The surface this binder covers is mostly loops, with one short helical stretch, and it mixes acidic side chains with exposed hydrophobic ones. It belongs to a CPXCG motif-containing cysteine-rich protein from the Bacteroidota/Chlorobiota group, and the sequence here may be a single domain of that protein. The binder is a helical minibinder of 94 residues. Every structure and binding outcome below comes from a prediction model, and none has been measured.

Target: MNEREICRVCGYISDIPIWDDFGDAIIDEDCSCCGVQWGVQDTSLEEIRRRRSIWLENGGGWVWPAIEPEDWDPTEQLVNIPKKFR

Starting design: GISLEEFLRRYMSPRELRNFIEAYREGEDKVARILLFRAFRRYVKEFIPGLSSLELYYMVKEEFRRARENRGLSDPREVAARIHRRLVRKRREQ

Predicted structure:
Amino acid sequence: MNEREICRVCGYISDIPIWDDFGDAIIDEDCSCCGVQWGVQDTSLEEIRRRRSIWLENGGGWVWPAIEPEDWDPTEQLVNIPKKFR
Amino acid sequence: GISLEEFLRRYMSPRELRNFIEAYREGEDKVARILLFRAFRRYVKEFIPGLSSLELYYMVKEEFRRARENRGLSDPREVAARIHRRLVRKRREQ
Repeated sequence: MNEREICRVCGYISDIPIWDDFGDAIIDEDCSCCGVQWGVQDTSLEEIRRRRSIWLENGGGWVWPAIEPEDWDPTEQLVNIPKKFR
Repeated sequence: GISLEEFLRRYMSPRELRNFIEAYREGEDKVARILLFRAFRRYVKEFIPGLSSLELYYMVKEEFRRARENRGLSDPREVAARIHRRLVRKRREQ
């Protein structure tokens, strides 16, 4: 599993390298699942955890429901988050 | 290579295709682009392993930008067709 393609807040696998080898965001996008702005709103573990908590409190859903995969579950997606960002 | 119609049947579920068409026509280009990127990523993984996901991402973004230039392209299938033709060419070249 390529950690560079994984949203650090919600575990969404984008299939696009979000970060370079230095950990800097190379894609100017908001996560399609949790809505976090990659490279701006996820730059510290404190901010990542805060954003994750808000997302889960709001139901752990998709900002763009049209993109949500069939049989999707937020608890299963959270497993994708690299340990250092949990 | 497979035809565009075969591609759409093979790499997009009916729900994904419906959502892609609706998003494009409603001007929700981010949603349309992501759905189309996922479908082409499945194809590229299978047939063009040397094409990176980042290259594909920017190819898809470029074709959406071109589709909206001037008077705009109203048919979402034509955007998909343009990307498909570029990928068929790249597959022949490998």

At the start, the binder's helix 2 meets the target around Ala66 and Glu68. Helix 3 runs across the target's Glu29, Trp64, Ile67 and Asp15, while helix 4 lies against its Ile16, Pro17 and Ile27. Each variant makes one or two substitutions in the best design so far and is compared with that design.

## Variant 1: K30R+F37M

K30R+F37M seems not to matter for predicted binding. Both positions are on the binder's helix 3. Lys30 forms a salt bridge with the target's Glu29 and a hydrogen bond to the backbone of its Asp30. Arginine keeps these and also rests against Glu29 and Trp64. At position 37, methionine holds on to the target's Ile16 but gives up phenylalanine's contact with Asp15. Charge and hydrophobic character are both conserved, which probably explains the tie. The starting design stays.

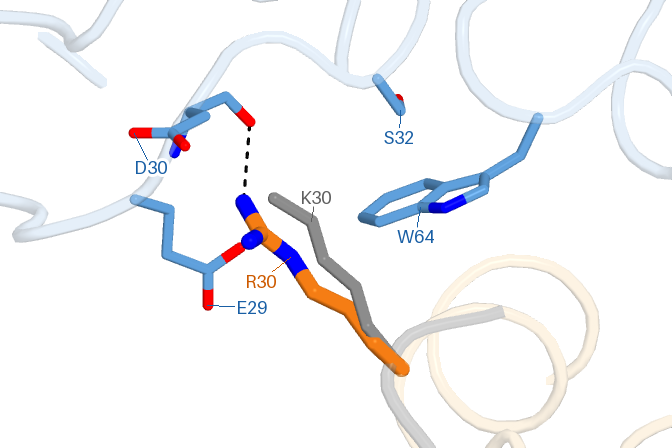
K30R beside the target's Glu29, Asp30, Ser32 and Trp64, with the old side chain in gray, the new one in orange and target residues in blue. Here and below, any dashes link polar atoms that lie close in one sampled model; only those that persist from model to model count as bonds in the text.

## Variant 2: R38A

What R38A does to predicted binding, relative to the best design so far, is essentially nothing. Arg38, on helix 3, hydrogen-bonds to the target's Tyr12 and to the backbone of Ile67, and lies against Ile67 as well. Alanine makes no lasting contact. Arginine evidently adds little overall, perhaps because holding a long, flexible side chain in place costs about as much as its contacts return. The substitution is not kept.

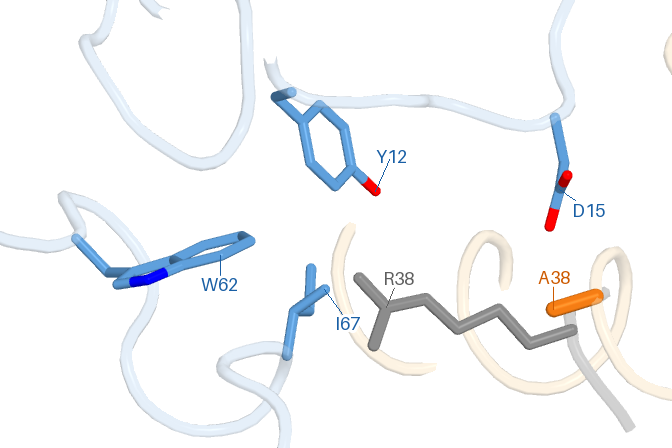
R38A with the target's Tyr12, Asp15, Trp62 and Ile67.

## Variant 3: N19E

The model says N19E weakens the interface with the target. Asn19, on helix 2, sits against the target's Ala66 and hydrogen-bonds to its backbone. Glutamate still touches Ala66 but loses the bond. An amide can donate to a backbone carbonyl and a carboxylate cannot, which is a likely reason, along with the added negative charge near an acidic target. Asn19 stays.

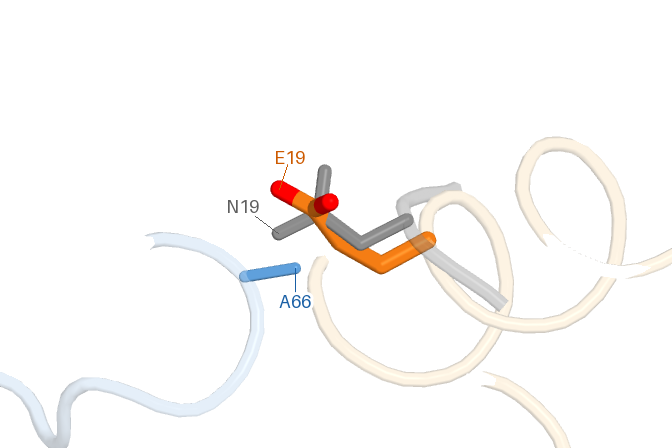
N19E next to the target's Ala66.

## Variant 4: R15E+K45R

R15E+K45R seems to hurt predicted binding. Arg15, on helix 2, hydrogen-bonds to the backbone of the target's Glu68, whereas glutamate finds no stable partner. On helix 3, Lys45 has no regular contact, and arginine only grazes the target's Asp15. The charge reversal is the natural suspect, since it puts an acid near the target's Glu68 and Glu70, but the pair cannot be separated. Both are dropped.

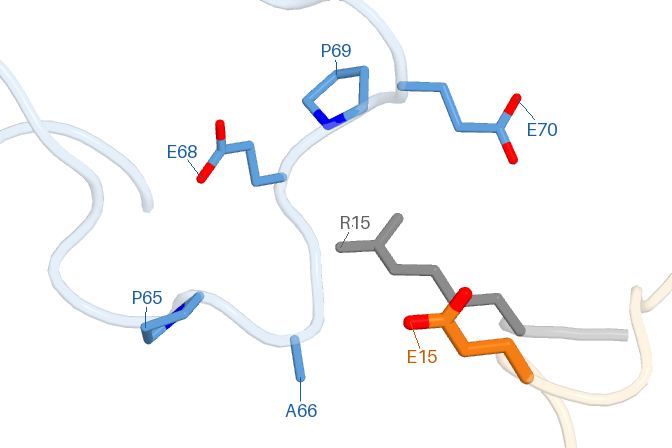
R15E with the target's Pro65, Ala66, Glu68, Pro69 and Glu70.

## Variant 5: K30R+R38Y

The expected effect of K30R+R38Y is to reduce binding. Arg30 again preserves lysine's bonds to the target's Glu29 and Asp30 and reaches Trp64. Tyr38 keeps a hydrogen bond to the target's Tyr12, but leaves Ile67 to lie against Ser14 and bond to its backbone. K30R was part of a tie earlier, so the tyrosine may be too bulky here, though it is never tried alone. The starting design stands.

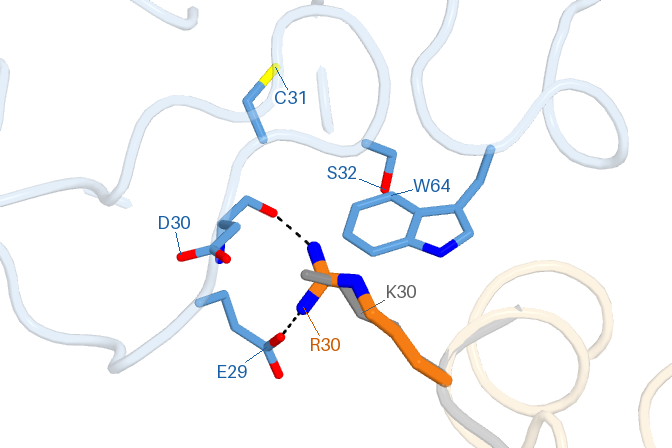
K30R among the target's Glu29, Asp30, Cys31, Ser32 and Trp64.

## Variant 6: K61R

According to the model, K61R leaves the interface about as strong as before. Lys61, on helix 4, only brushes the target's Glu29, and arginine reaches it to form a salt bridge. That glutamate already pairs with the binder's Lys30 and Arg33, so another positive partner may have little to add. The substitution is not carried forward.

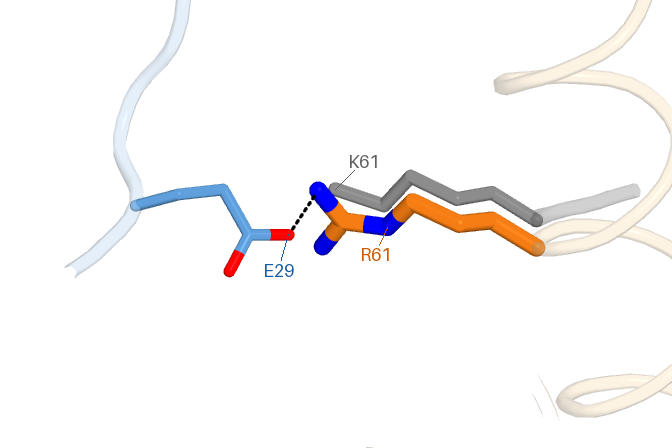
K61R and the target's Glu29.

## Variant 7: N19Q+L54S

N19Q+L54S seems to hurt predicted binding severely. The model can no longer place the binder with confidence, so there are no new contacts to read. In the starting design, Asn19 bonds to the backbone of the target's Ala66, and Leu54, on helix 4, covers its Pro17 and Ile27. Glutamine might overshoot the backbone, and serine is small and polar for a hydrophobic patch. Either or both could be responsible, and neither is kept.

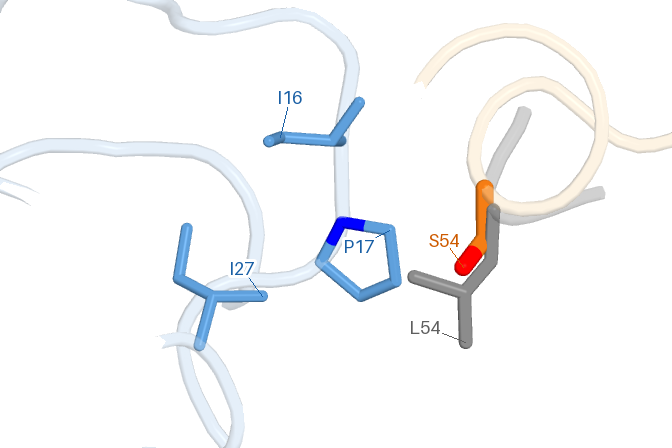
L54S with the target's Ile16, Pro17 and Ile27.

## Variant 8: S53L

Relative to the best design so far, S53L lowers predicted binding. Ser53, on helix 4, hydrogen-bonds to the backbone of the target's Asp15. Leucine trades that bond for contact with Pro17, and the binder's Arg38 picks up a salt bridge to Asp15. These gains fall short, suggesting that a small polar side chain fits this spot better than a larger, greasy one. Ser53 stays.

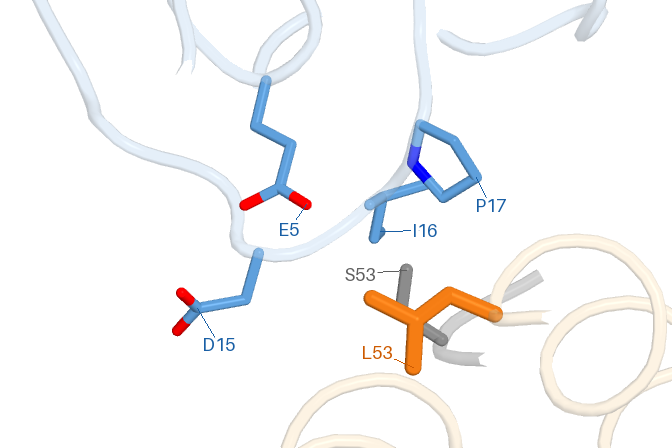
S53L near the target's Glu5, Asp15, Ile16 and Pro17.

## Variant 9: R38H

The model says R38H strengthens the interface. Histidine gives up arginine's contacts with the target's Ile67 but keeps a hydrogen bond to Tyr12. It also bonds to Asp15 and settles against Ser14 and Asp15.

Alanine tied at this position, so simply removing arginine does not account for the gain. More likely, a compact ring that can both donate and accept hydrogen bonds suits this polar loop, with less flexibility than arginine and less bulk than tyrosine. This variant becomes the best design so far, and His38 is carried forward.

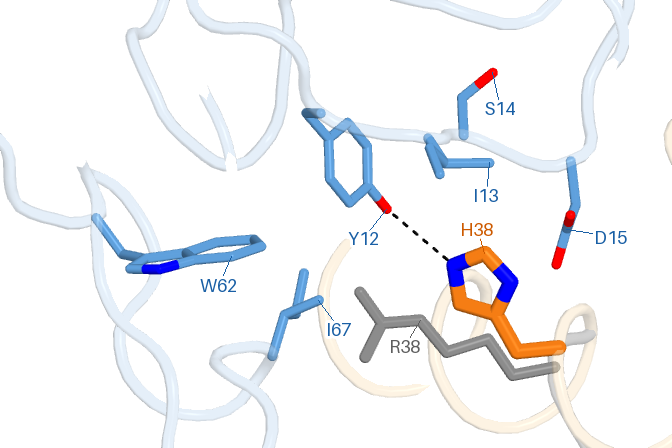
R38H with the target's Tyr12, Ile13, Ser14, Asp15, Trp62 and Ile67.

## Variant 10: L35I

L35I appears to hurt binding in the prediction. Leucine and isoleucine alike make only glancing contact from helix 3 with the target's Ala66 and Ile67. Elsewhere, the binder's Leu54 loses touch with the target's Pro17, while its Arg41 gains a bond to the Asp15 backbone. The local contacts don't explain the loss, although isoleucine's branch near the backbone may sit less comfortably in a helix. Leu35 stays.

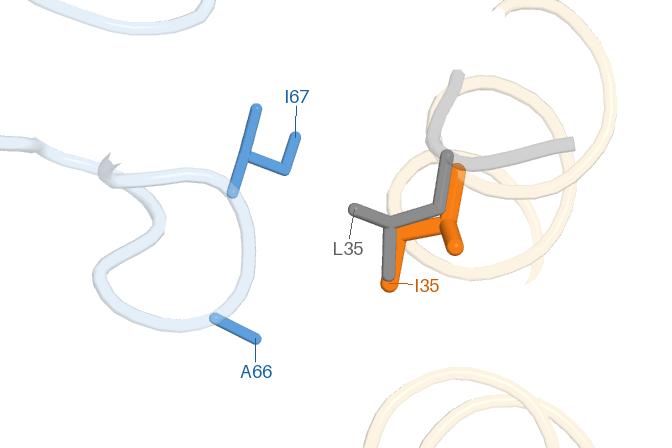
L35I beside the target's Ala66 and Ile67.

## Variant 11: L35Y

What L35Y does to predicted binding is reduce it sharply. Leucine only skims the target's Ala66 and Ile67, yet with tyrosine the model finds no trustworthy arrangement of the complex. There is probably too little room for a large ring against this helical stretch of the target. Even a lightly touching position can be particular about shape, and leucine is retained.

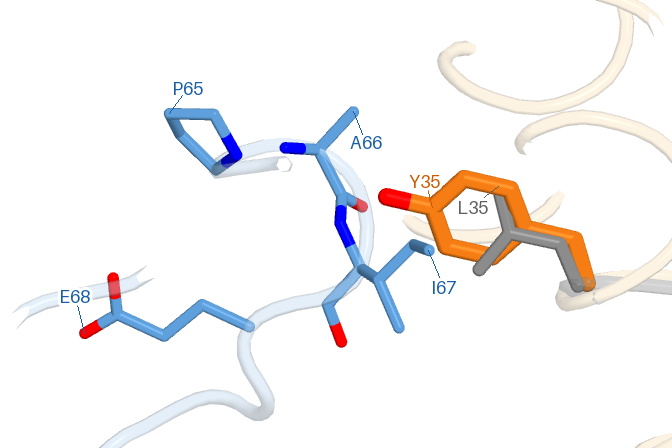
L35Y laid onto the earlier design's pose, with the target's Pro65, Ala66, Ile67 and Glu68.

## Variant 12: K30E

In the model, K30E weakens the interface. In the best design so far, Lys30 pairs with the target's Glu29, bonds to the Asp30 backbone and leans on Trp64. Glutamate loses all of this and brings its negative charge close to Glu29, so repulsion is a likely cause. The binder's Lys61 forms a salt bridge with Glu29, but that does not make up the difference. The substitution is dropped.

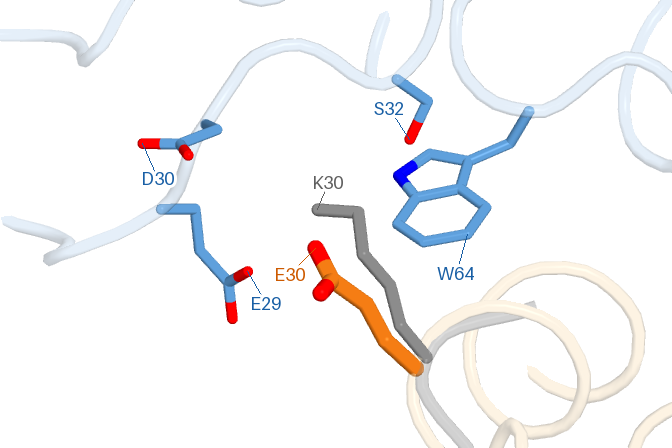
K30E with the target's Glu29, Asp30, Ser32 and Trp64.

## Variant 13: R33N

R33N looks harmful to predicted binding. Arg33, about a turn along helix 3 from position 30, forms a salt bridge with the target's Glu29. Asparagine is shorter and uncharged, and holds no contact with the target. The binder's Lys61 again pairs with Glu29 without rescuing the design, which suggests that it matters where the positive charge comes from. Arg33 stays.

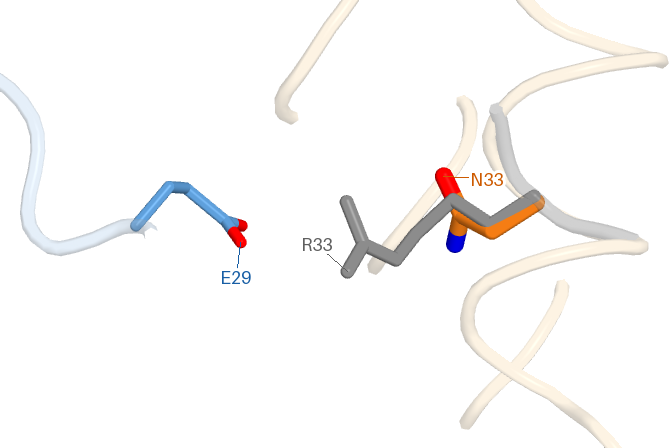
R33N and the target's Glu29.

## Variant 14: G1D+K30H

Compared with the best design so far, G1D+K30H improves predicted binding. Position 1, at the binder's N-terminus, makes no consistent contact as either glycine or aspartate. His30 gives up lysine's salt bridge to the target's Glu29 and its bond to the Asp30 backbone. Instead it lies against Glu29 and Trp64 and hydrogen-bonds to Ser32.

Other contacts appear too. The binder's Arg41 pairs with the target's Glu5, Ser53 meets Pro17, and Leu54 meets Ile26. A better-fitting ring at position 30 is a plausible explanation, but no variant separates it from Asp1. Position 30 at least does not seem to need a full positive charge. Both substitutions are carried forward in the new best design so far.

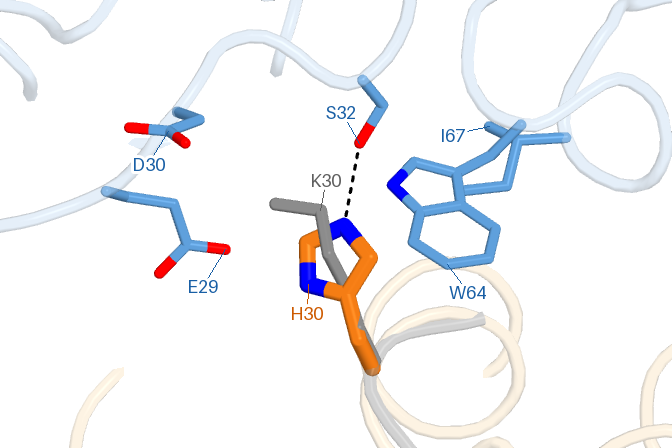
K30H among the target's Glu29, Asp30, Ser32, Trp64 and Ile67.

## Variant 15: R15S+F37L

The model says R15S+F37L leaves the strength of the interface roughly intact. Arg15 bonds to the backbone of the target's Glu68 and rests on Glu70, while serine just grazes Glu70. Leu37 covers the target's Asp15 and Ile16 as phenylalanine does. Unless the two effects cancel, Arg15's contacts are dispensable, hinting that the earlier loss with R15E+K45R had more to do with the added acid than the missing bond. Neither substitution is kept.

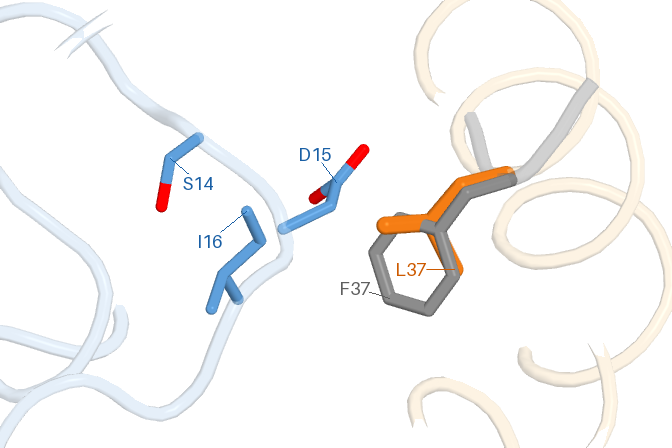
F37L with the target's Ser14, Asp15 and Ile16.

## Variant 16: V31Y

V31Y seems to do heavy damage to predicted binding. Val31, on helix 3, nestles against the target's Trp64 and Ile67. With tyrosine, the model cannot settle on a reliable complex. Valine probably fills a tight hydrophobic space where a large ring would push the proteins apart, so it stays.

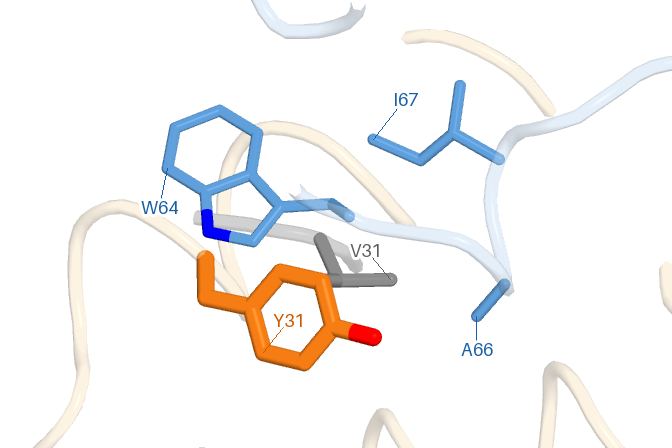
V31Y beside the target's Trp64, Ala66 and Ile67.

## Variant 17: F37Y

F37Y does essentially nothing to predicted binding. Tyrosine keeps phenylalanine's contacts with the target's Asp15 and Ile16 and adds a hydrogen bond to the Asp15 backbone. Next door, the binder's His38 loses its bonds to the target's Tyr12 and Asp15 and bonds to the Ser14 backbone instead. The gains and losses may simply offset each other. Phe37 stays.

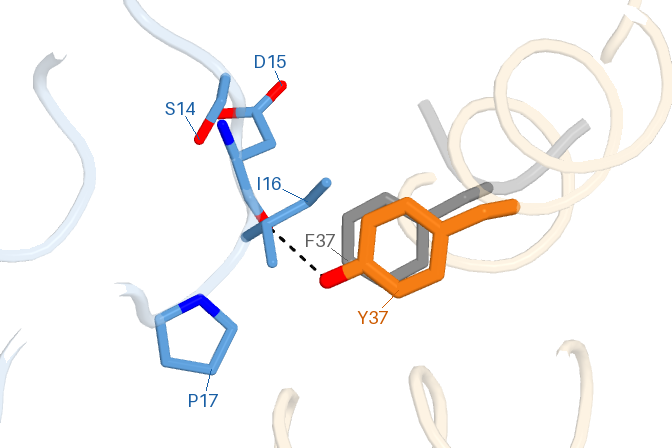
F37Y with the target's Ser14, Asp15, Ile16 and Pro17.

## Variant 18: Y57W

The model finds that Y57W weakens the interface. Tyr57, on helix 4, lies across the target's Ile16, Ile27 and Glu29 and hydrogen-bonds to Glu29. Tryptophan loses that bond and the Ile27 contact. The binder's Arg33 also lets go of Glu29, which pairs with Lys61 instead, and Ser53 and Leu54 slip off the target's Pro17 and Ile26. The larger ring seems to disturb its neighbors while lacking tyrosine's well-placed hydroxyl. It is not kept.

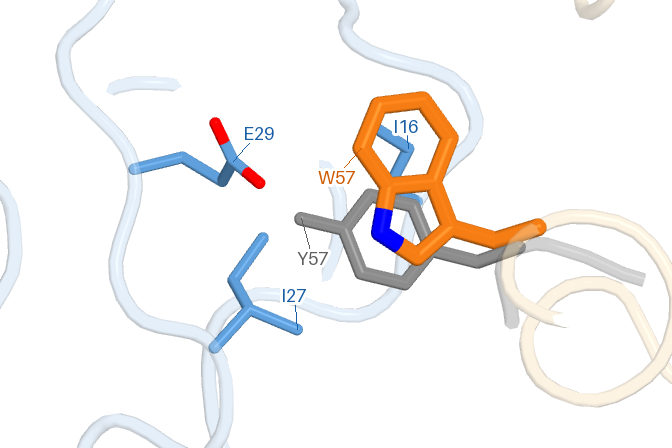
Y57W with the target's Ile16, Ile27 and Glu29.

## What this target wants

The best design overall is variant 14, which differs from the start by G1D+K30H+R38H. Its predicted binding is far better than the starting design's, and the model is confident in the interface.

Final design: DISLEEFLRRYMSPRELRNFIEAYREGEDHVARILLFHAFRRYVKEFIPGLSSLELYYMVKEEFRRARENRGLSDPREVAARIHRRLVRKRREQ

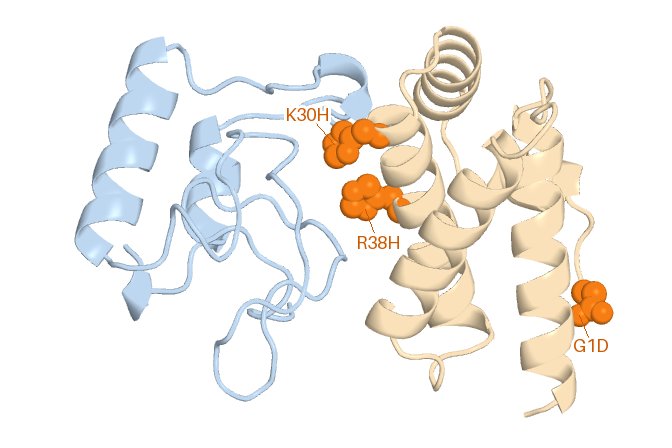
The whole final complex, with the target in pale blue, the binder in pale orange and the side chains that differ from the start as orange spheres.

The predictions favor modestly sized hydrophobic side chains against the target's Trp64 and Ile67. The binder's Val31, Ile34 and Leu35 cover this patch, although position 34 was never varied. On helix 4, they favor Tyr57 for combining hydrophobic contact with a bond to the target's Glu29. Leu54 covers the target's Pro17 and Ile26 and looks worth keeping, though it was only changed as part of a pair.

Among polar contacts, the predictions favor His38 at the target's Tyr12 and Asp15, Arg33 at Glu29, Asn19 at the Ala66 backbone and a small Ser53 near Glu5 and Pro17. His30 by the target's Ser32 and Trp64 is favored too, with its credit shared with Asp1. Position 37 appears to accept a range of hydrophobic side chains, and positions 15 and 61 seem to have some latitude.

The things to avoid, by these predictions, are acids at binder positions 19 and 30 and probably 15, large rings at 31 and 35, isoleucine at 35, leucine at 53 and tryptophan at 57. On this acidic surface, the model appears to reward a close fit more than an extra salt bridge.